# Minibinder design against a protein-serine/threonine phosphatase

A loop tyrosine, with an aromatic ring for packing and a hydroxyl for hydrogen bonding, marks the site on this protein-serine/threonine phosphatase where a 64-residue helical minibinder is modelled. All structures and binding outcomes here come from computation, and none has been measured.

Target sequence: MKGLFLTHCGQVRNHNEDAGGVFENKSKQPIAIIADGMGGHQAGDVASMLAVDNIKNRWEETEQVENTDEIEQWFQQTIKETNEQIFQKSQENKQLEGMGTTLVAVVIIGDSLTIAHIGDSRLYIARGSQVEQLTEDHSFVNELVKRGEITEGDAEVHPYKNYIIRALGTDAKVDTDVKTLTWQAGDRLLLCSDGLSDKLSQTELAQHITADNEMDEIGRQLVDLANQRGGEDNISLILITHDGSGSEAGEPA

Starting binder: SEGKKELEQMKKEVEETDPILAKLIQKAIDRGADEKDYREYVRLFKAFMKRNQNALRKIFKKQQ

Predicted starting complex, target first:
Amino acid sequence: MKGLFLTHCGQVRNHNEDAGGVFENKSKQPIAIIADGMGGHQAGDVASMLAVDNIKNRWEETEQVENTDEIEQWFQQTIKETNEQIFQKSQENKQLEGMGTTLVAVVIIGDSLTIAHIGDSRLYIARGSQVEQLTEDHSFVNELVKRGEITEGDAEVHPYKNYIIRALGTDAKVDTDVKTLTWQAGDRLLLCSDGLSDKLSQTELAQHITADNEMDEIGRQLVDLANQRGGEDNISLILITHDGSGSEAGEPA
Amino acid sequence: SEGKKELEQMKKEVEETDPILAKLIQKAIDRGADEKDYREYVRLFKAFMKRNQNALRKIFKKQQ
């Protein structure tokens, strides 16, 4: 497994309130995290950094984990505690009132992916020439689409298209989407904040991610294109390639 | 129904300040089939209004 984290402030914002990275536990098992912070007067970067730092530190304390149910439970407990820390800090300091963050994270154990997410930051998987979004946005317009009140086409141009209904740290409790699925050699993952996905369609993402290019080239092209298209928001991404190092789970050496 | 009455009250509270949201609430009133459906819409619009102090700040900060 190889991972690349890129982040850019964008062309408009004065500060980068995205946070993220790829980290390893004591047994070199990776976690990838992106958090897109929100809140006035730079409170968003406090929220996103707290989220990433706490989850990173908790992951780094673990040793070899093999049971995916254990990882799902770990995510639920760690994110609950992280939410409590961010929320309590926002209640103790008026400048941080209302701060919160999105979260998209994945733990990779061999051919297993365990995903946790809150908000509208996304995880995609690329296989062959196709890309699929593995997360479902916690956005107001997505809920209206699911209930049949508006169409997907209506949602894309809706005045409230950028409004989320779930965030980490904004309330005493939070619901986290957690699931486990598999990936295979040749697959690529893209984690991103909405600064990227607002600027590139899924078709365009597929064209770049599935190209026969190095990950750092792909990452720079994606960031550059988002910036060329206005760069109104912070832009963050993680690219991960399944290099076949986990093939012992599926094939003898 | 109690859920429907709550949606009607929510629409009244926002219709002068947020006519887009008022229209969405009215559409939910019109589409609702039973009390459970209305209660789910109430939950959705409450979550939207509660979170959107933060989302409005996010949107405005994108413009700066």

Initially, binder Asp18 hydrogen-bonds to that tyrosine, target Tyr160. Binder Leu24, Leu44, Phe45 and Phe48 gather around target Phe140, while binder Lys50 and Arg51 form salt bridges with target Asp171. Each variant mutates the incumbent, the best binder so far, and is compared with it.

## 1. I20W/N54L/Q63F

I20W/N54L/Q63F is predicted to bind far worse than the starting design. Binder Ile20, in helix 2, rests against target Pro159 and Tyr160, while Asn54 and Gln63, in helix 3, only graze the target. Tryptophan may crowd the loop, but the variant has no reliable placement in which to check this.

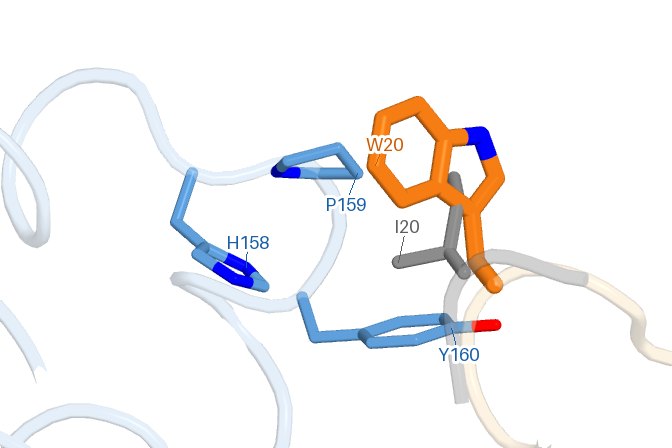
I20W beside target His158, Pro159 and Tyr160, with the old side chain gray, the new one orange and target residues blue. Here and below, any dashes link polar atoms that lie close in one sampled model; the text counts only contacts that most of the models share.

## 2. L44Q/F48P/Q63K

According to the prediction, L44Q/F48P/Q63K makes the binder far worse at holding the target. No convincing complex emerges. Binder Leu44 and Phe48 both cover target Phe140, and Phe48 also meets target Tyr160 and Tyr163. A polar glutamine and a helix-disrupting proline plausibly spoil this hydrophobic patch, while the peripheral Gln63 has little contact to lose.

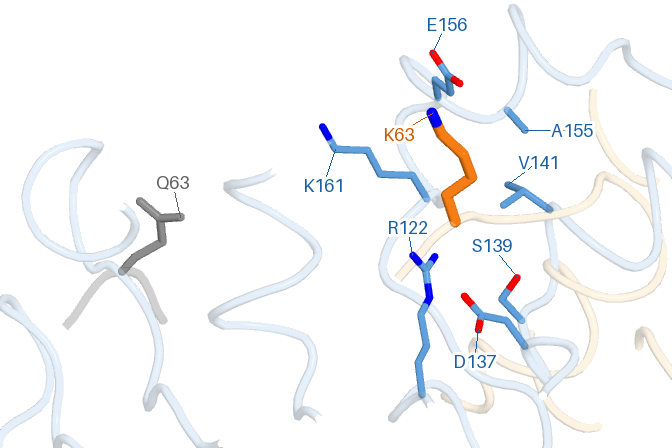
Q63K, laid onto the incumbent's pose, with target residues including Arg122, Asp137 and Glu156.

## 3. L21V/A47Y/N54T

The computed consequence of L21V/A47Y/N54T is greatly weakened binding, with no dependable pose. All three original side chains merely brush the target, so lost contacts explain little. Tyrosine may be too large beside target Ile165, and β-branched valine and threonine generally suit helices poorly.

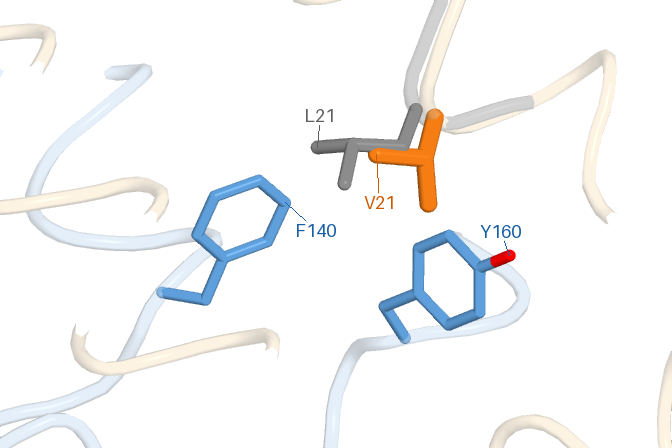
L21V near target Phe140 and Tyr160.

## 4. I20Y/R51V/N54F

According to the prediction, the I20Y/R51V/N54F variant binds far better than the incumbent, which it replaces. Binder Tyr20 keeps isoleucine's packing on target Pro159 and Tyr160, and adds packing and a hydrogen bond with target His158. Binder Val51 gives up arginine's salt bridge to target Asp171 and backbone hydrogen bond to target Ile165, but nestles against target Ile164, Ile165 and Arg166. Binder Phe54 lies over target Gly39 and Gly40, which asparagine did not reach.

A compact nonpolar group seems to suit the isoleucine-lined surface, and glycines leave room for a ring. The pose also shifts: binder Lys27 leaves target Glu149, and binder Tyr41 hydrogen-bonds to it. No single mutation can take the credit.

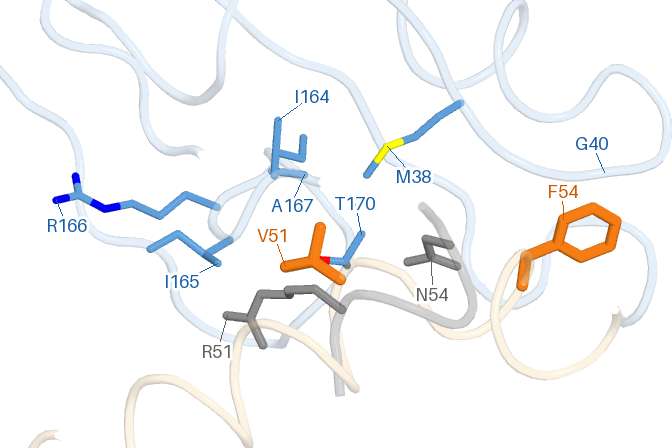
R51V and N54F with target residues including Met38, Gly40, Ile164, Ile165 and Arg166.

## 5. T17Y/V51I/A55R

T17Y/V51I/A55R counts as a predicted winner for binding and becomes the incumbent. Binder Ile51 extends valine's contacts to target Ala167. Binder Arg55 packs against target Tyr163, as alanine did, and adds a hydrogen bond to the backbone of target Asn162. Either addition could help. Binder position 17, in helix 1, has no lasting target contact before or after.

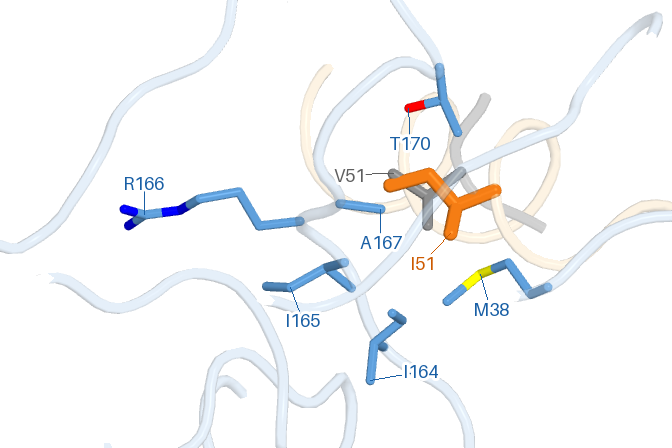
V51I among target Met38, Ile164, Ile165, Arg166, Ala167 and Thr170.

## 6. E2K/D18A/I51V

Against the incumbent, E2K/D18A/I51V has better predicted binding and is carried forward. Binder position 2 stays off the interface, and Ala18 loses aspartate's hydrogen bond to target Tyr160. Binder Val51 retains isoleucine's partners and adds target Met38. Elsewhere, binder Phe48 gains target Ile165, Phe54 gains target Glu97, and Arg55 loses its bond to target Asn162.

Position 51 has now changed in both directions within improving variants, so valine and isoleucine both appear acceptable. The gain may come from the helix settling differently.

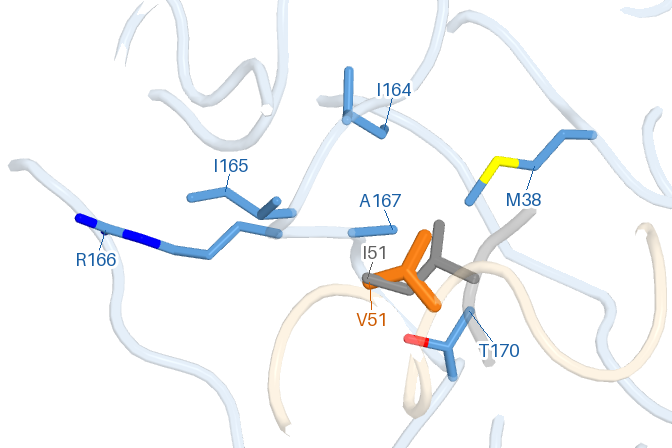
I51V among target Met38, Ile164, Ile165, Arg166, Ala167 and Thr170.

## 7. E40A/N52Q/R55M

E40A/N52Q/R55M is predicted to loosen the binder's hold greatly. Binder position 40 remains marginal, and Gln52 preserves asparagine's packing on target Tyr163 and hydrogen bond to the backbone of target Ile164. Binder Met55 loses arginine's packing and hydrogen bond with target Tyr163. Binder Val51 also loses target Met38, and Phe54 loses target Glu97 and Gly98, suggesting a broader disturbance along helix 3.

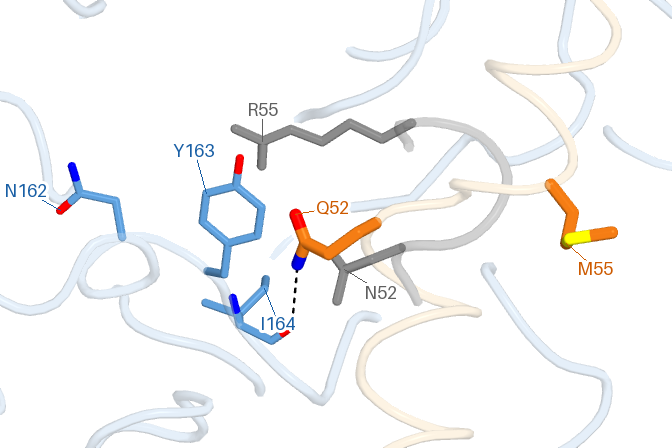
N52Q and R55M beside target Asn162, Tyr163 and Ile164.

## 8. Y41L/K50L/L56F

The expected consequence of Y41L/K50L/L56F is weakened binding. Binder Leu41 still touches target Arg147 but loses target Glu149, having no hydroxyl to offer it. Binder Leu50 stays against target Asp171 without lysine's salt bridge. Binder Phe56 only skims target Tyr160, whereas leucine packed against both it and Tyr163. Each loss could contribute.

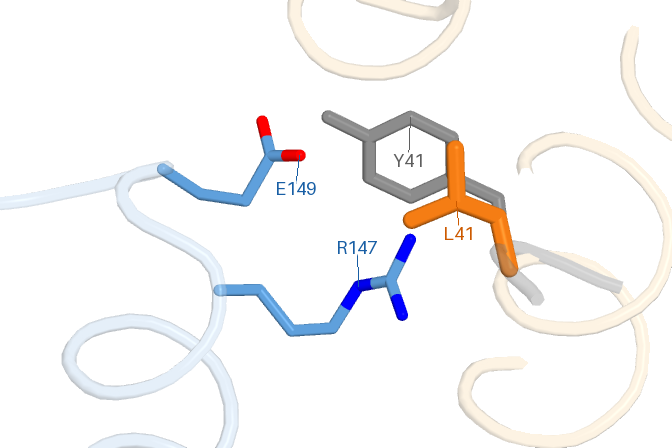
Y41L beside target Arg147 and Glu149.

## 9. Y20P/L21I/R31K

In the model, the Y20P/L21I/R31K variant binds far worse than the incumbent. Binder Ile21 keeps the contact with target Tyr160, and Lys31 keeps the salt bridge to target Glu149. Binder Pro20 retains target Tyr160 but loses His158 and Pro159, making the missing tyrosine ring the likeliest cause.

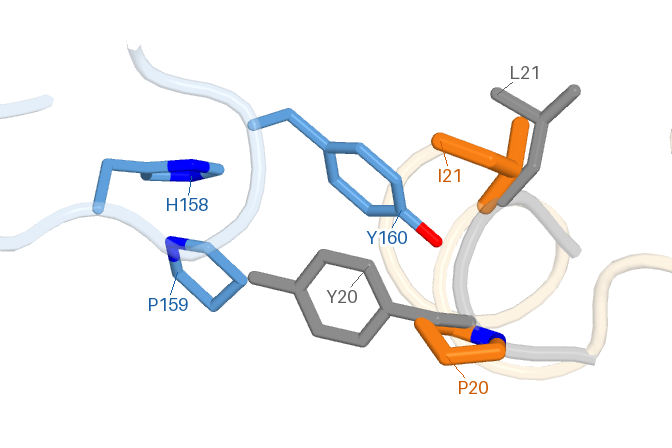
Y20P and L21I beside target His158, Pro159 and Tyr160.

## 10. Y41F/F54Y/R55E

Y41F/F54Y/R55E rates as a heavy loser for predicted binding. Without its hydroxyl, binder Phe41 cannot hydrogen-bond to target Glu149, and it also leaves target Arg147. Binder Glu55 scarcely reaches target Tyr163. The ring at binder position 54 moves from target Glu97 and Gly98 to Gly39 and Gly40, where it sat in variant 4, so that move is not obviously harmful.

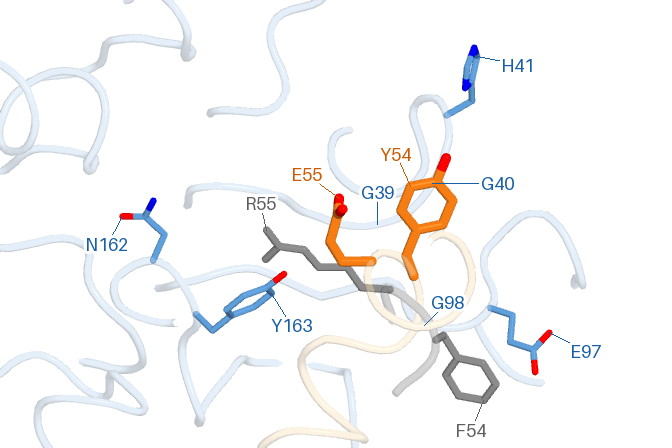
F54Y and R55E with target residues including Gly39, Gly40, Glu97, Gly98 and Tyr163.

## 11. Y20I/F48L/K50I

Compared with the incumbent, Y20I/F48L/K50I has far worse predicted binding. The model finds no trustworthy pose. The mutations remove the binder's ring beside target His158, its charge beside target Asp171, and the ring spanning target Phe140, Tyr160, Tyr163 and Ile165. The starting design docks with Ile20, so that residue alone seems an incomplete explanation.

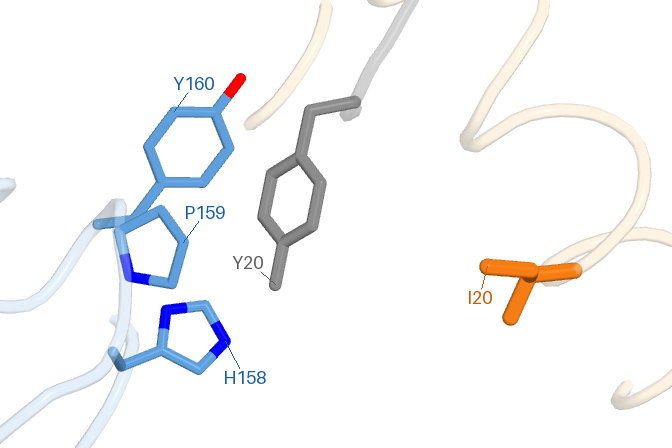
Y20I, laid onto the incumbent's pose, beside target His158, Pro159 and Tyr160.

## 12. L21F/Y41W/L56I

According to the prediction, L21F/Y41W/L56I leaves the binder with a far poorer grip. Binder Phe21 adds target Phe140 to its contact with Tyr160. Binder Trp41 exchanges target Arg147 for Leu144 and touches Glu149 without a hydrogen bond, while binder Ile56 loses both target tyrosines. The larger rings may displace their neighbors, since binder Leu24 leaves target Tyr160 and binder Phe45 leaves target Phe140.

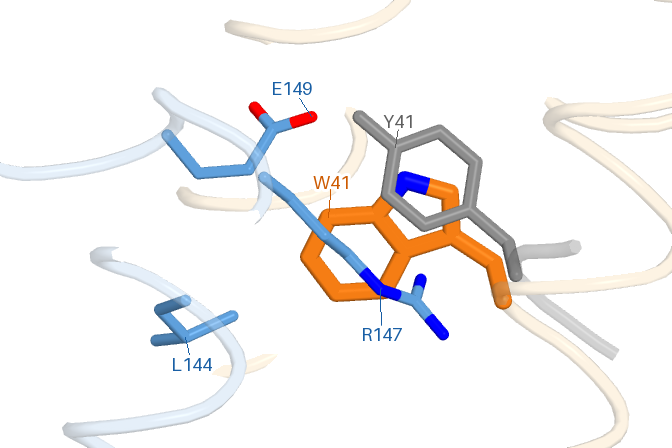
Y41W beside target Leu144, Arg147 and Glu149.

## 13. Y20V/A47I/R55M

The modelled consequence of Y20V/A47I/R55M is much weaker binding, without a credible docked structure. Valine offers less surface than binder Tyr20 to the target His158–Tyr160 loop, and methionine lacks Arg55's hydrogen-bond donors. As in variant 3, enlarging binder Ala47 may crowd target Ile165, though neither variant isolates that change.

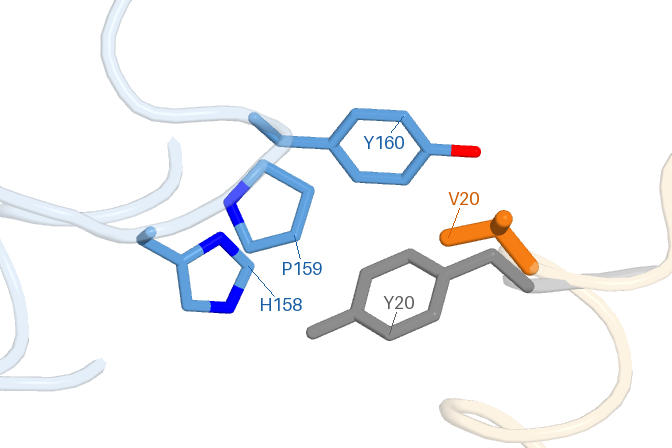
Y20V, laid onto the incumbent's pose, beside target His158, Pro159 and Tyr160.

## 14. E40D/F45H/F54Y

The E40D/F45H/F54Y variant is predicted to bind far worse than the incumbent. Its placement is uncertain. Binder Glu40 contributes little contact, and variant 10 still docks with Tyr54. Suspicion therefore falls on F45H, which puts a more polar ring against target Phe140.

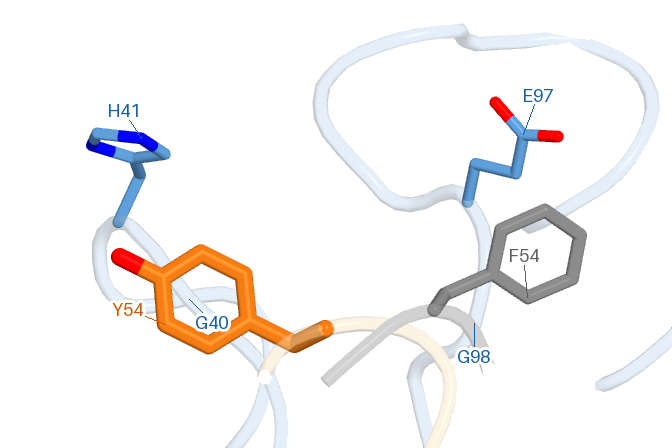
F54Y near target Gly40, His41, Glu97 and Gly98.

## 15. K11L/N52D/F54Q

K11L/N52D/F54Q comes out far behind in predicted binding, with no well-defined complex. Binder Lys11 lies off the interface. Aspartate lacks the side-chain donor with which binder Asn52 probably engages the backbone of target Ile164, and glutamine removes the Phe54 ring from target Glu97 and Gly98. Either could matter.

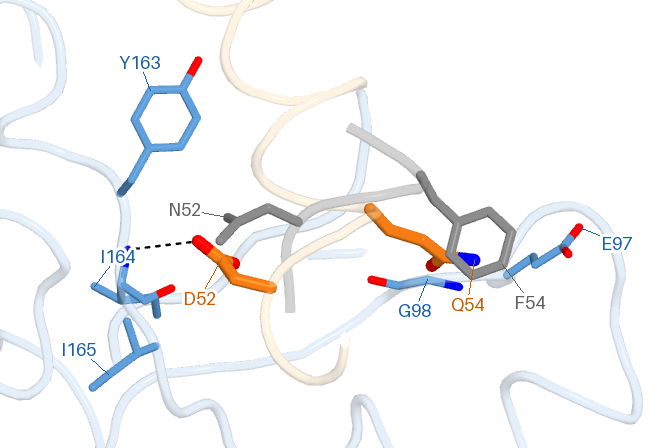
F54Q and N52D with target Glu97, Gly98, Tyr163, Ile164 and Ile165.

## 16. Q26K/M49L/R55A

Q26K/M49L/R55A is about equivalent to the incumbent in predicted binding, and the incumbent stays. Binder positions 26 and 49 make no persistent target contact in either form. Binder Ala55 gives up arginine's packing and hydrogen bond with target Tyr163. Those contacts thus appear dispensable, and their loss alone probably does not explain variants 7, 10 or 13.

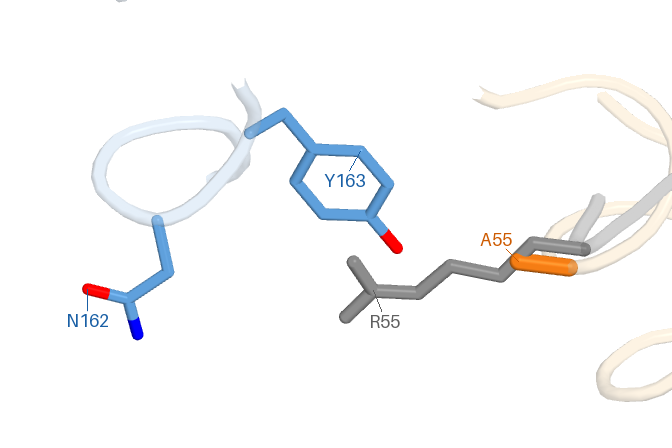
R55A beside target Asn162 and Tyr163.

## The resulting design

Variant 6 is the best overall, with a confidently modelled interface and far better predicted binding than the start. It carries E2K/T17Y/D18A/I20Y/R51V/N54F/A55R.

Final binder: SKGKKELEQMKKEVEEYAPYLAKLIQKAIDRGADEKDYREYVRLFKAFMKVNQFRLRKIFKKQQ

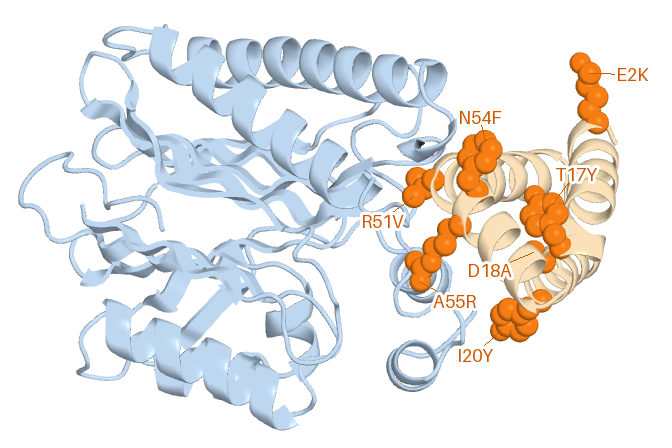
The whole final complex, with the target pale blue, the binder pale orange and side chains that differ from the start as orange spheres.

## What the target wants

The predictions favor a hydrophobic center, with binder Leu24, Leu44, Phe45 and Phe48 covering target Phe140, and binder Leu21, Phe48 and Leu56 meeting target Tyr160. Around it, they favor tyrosine at binder position 20 for the target His158–Tyr160 loop, valine or isoleucine at 51 for target Ile164–Ala167, and phenylalanine at 54 over the target's glycine-bearing loops.

The favored polar pairs are binder Tyr41 with target Glu149, binder Lys50 with target Asp171, and binder Asn52 with the backbone of target Ile164. Binder Asp18 and Arg55 appear expendable.

Because the mutations come in groups, the cautions are inferences. The predictions argue against polar residues or proline in the hydrophobic center, bulk at binder position 47, replacing binder Tyr20 with tryptophan or a smaller side chain, and removing the hydroxyl of binder Tyr41.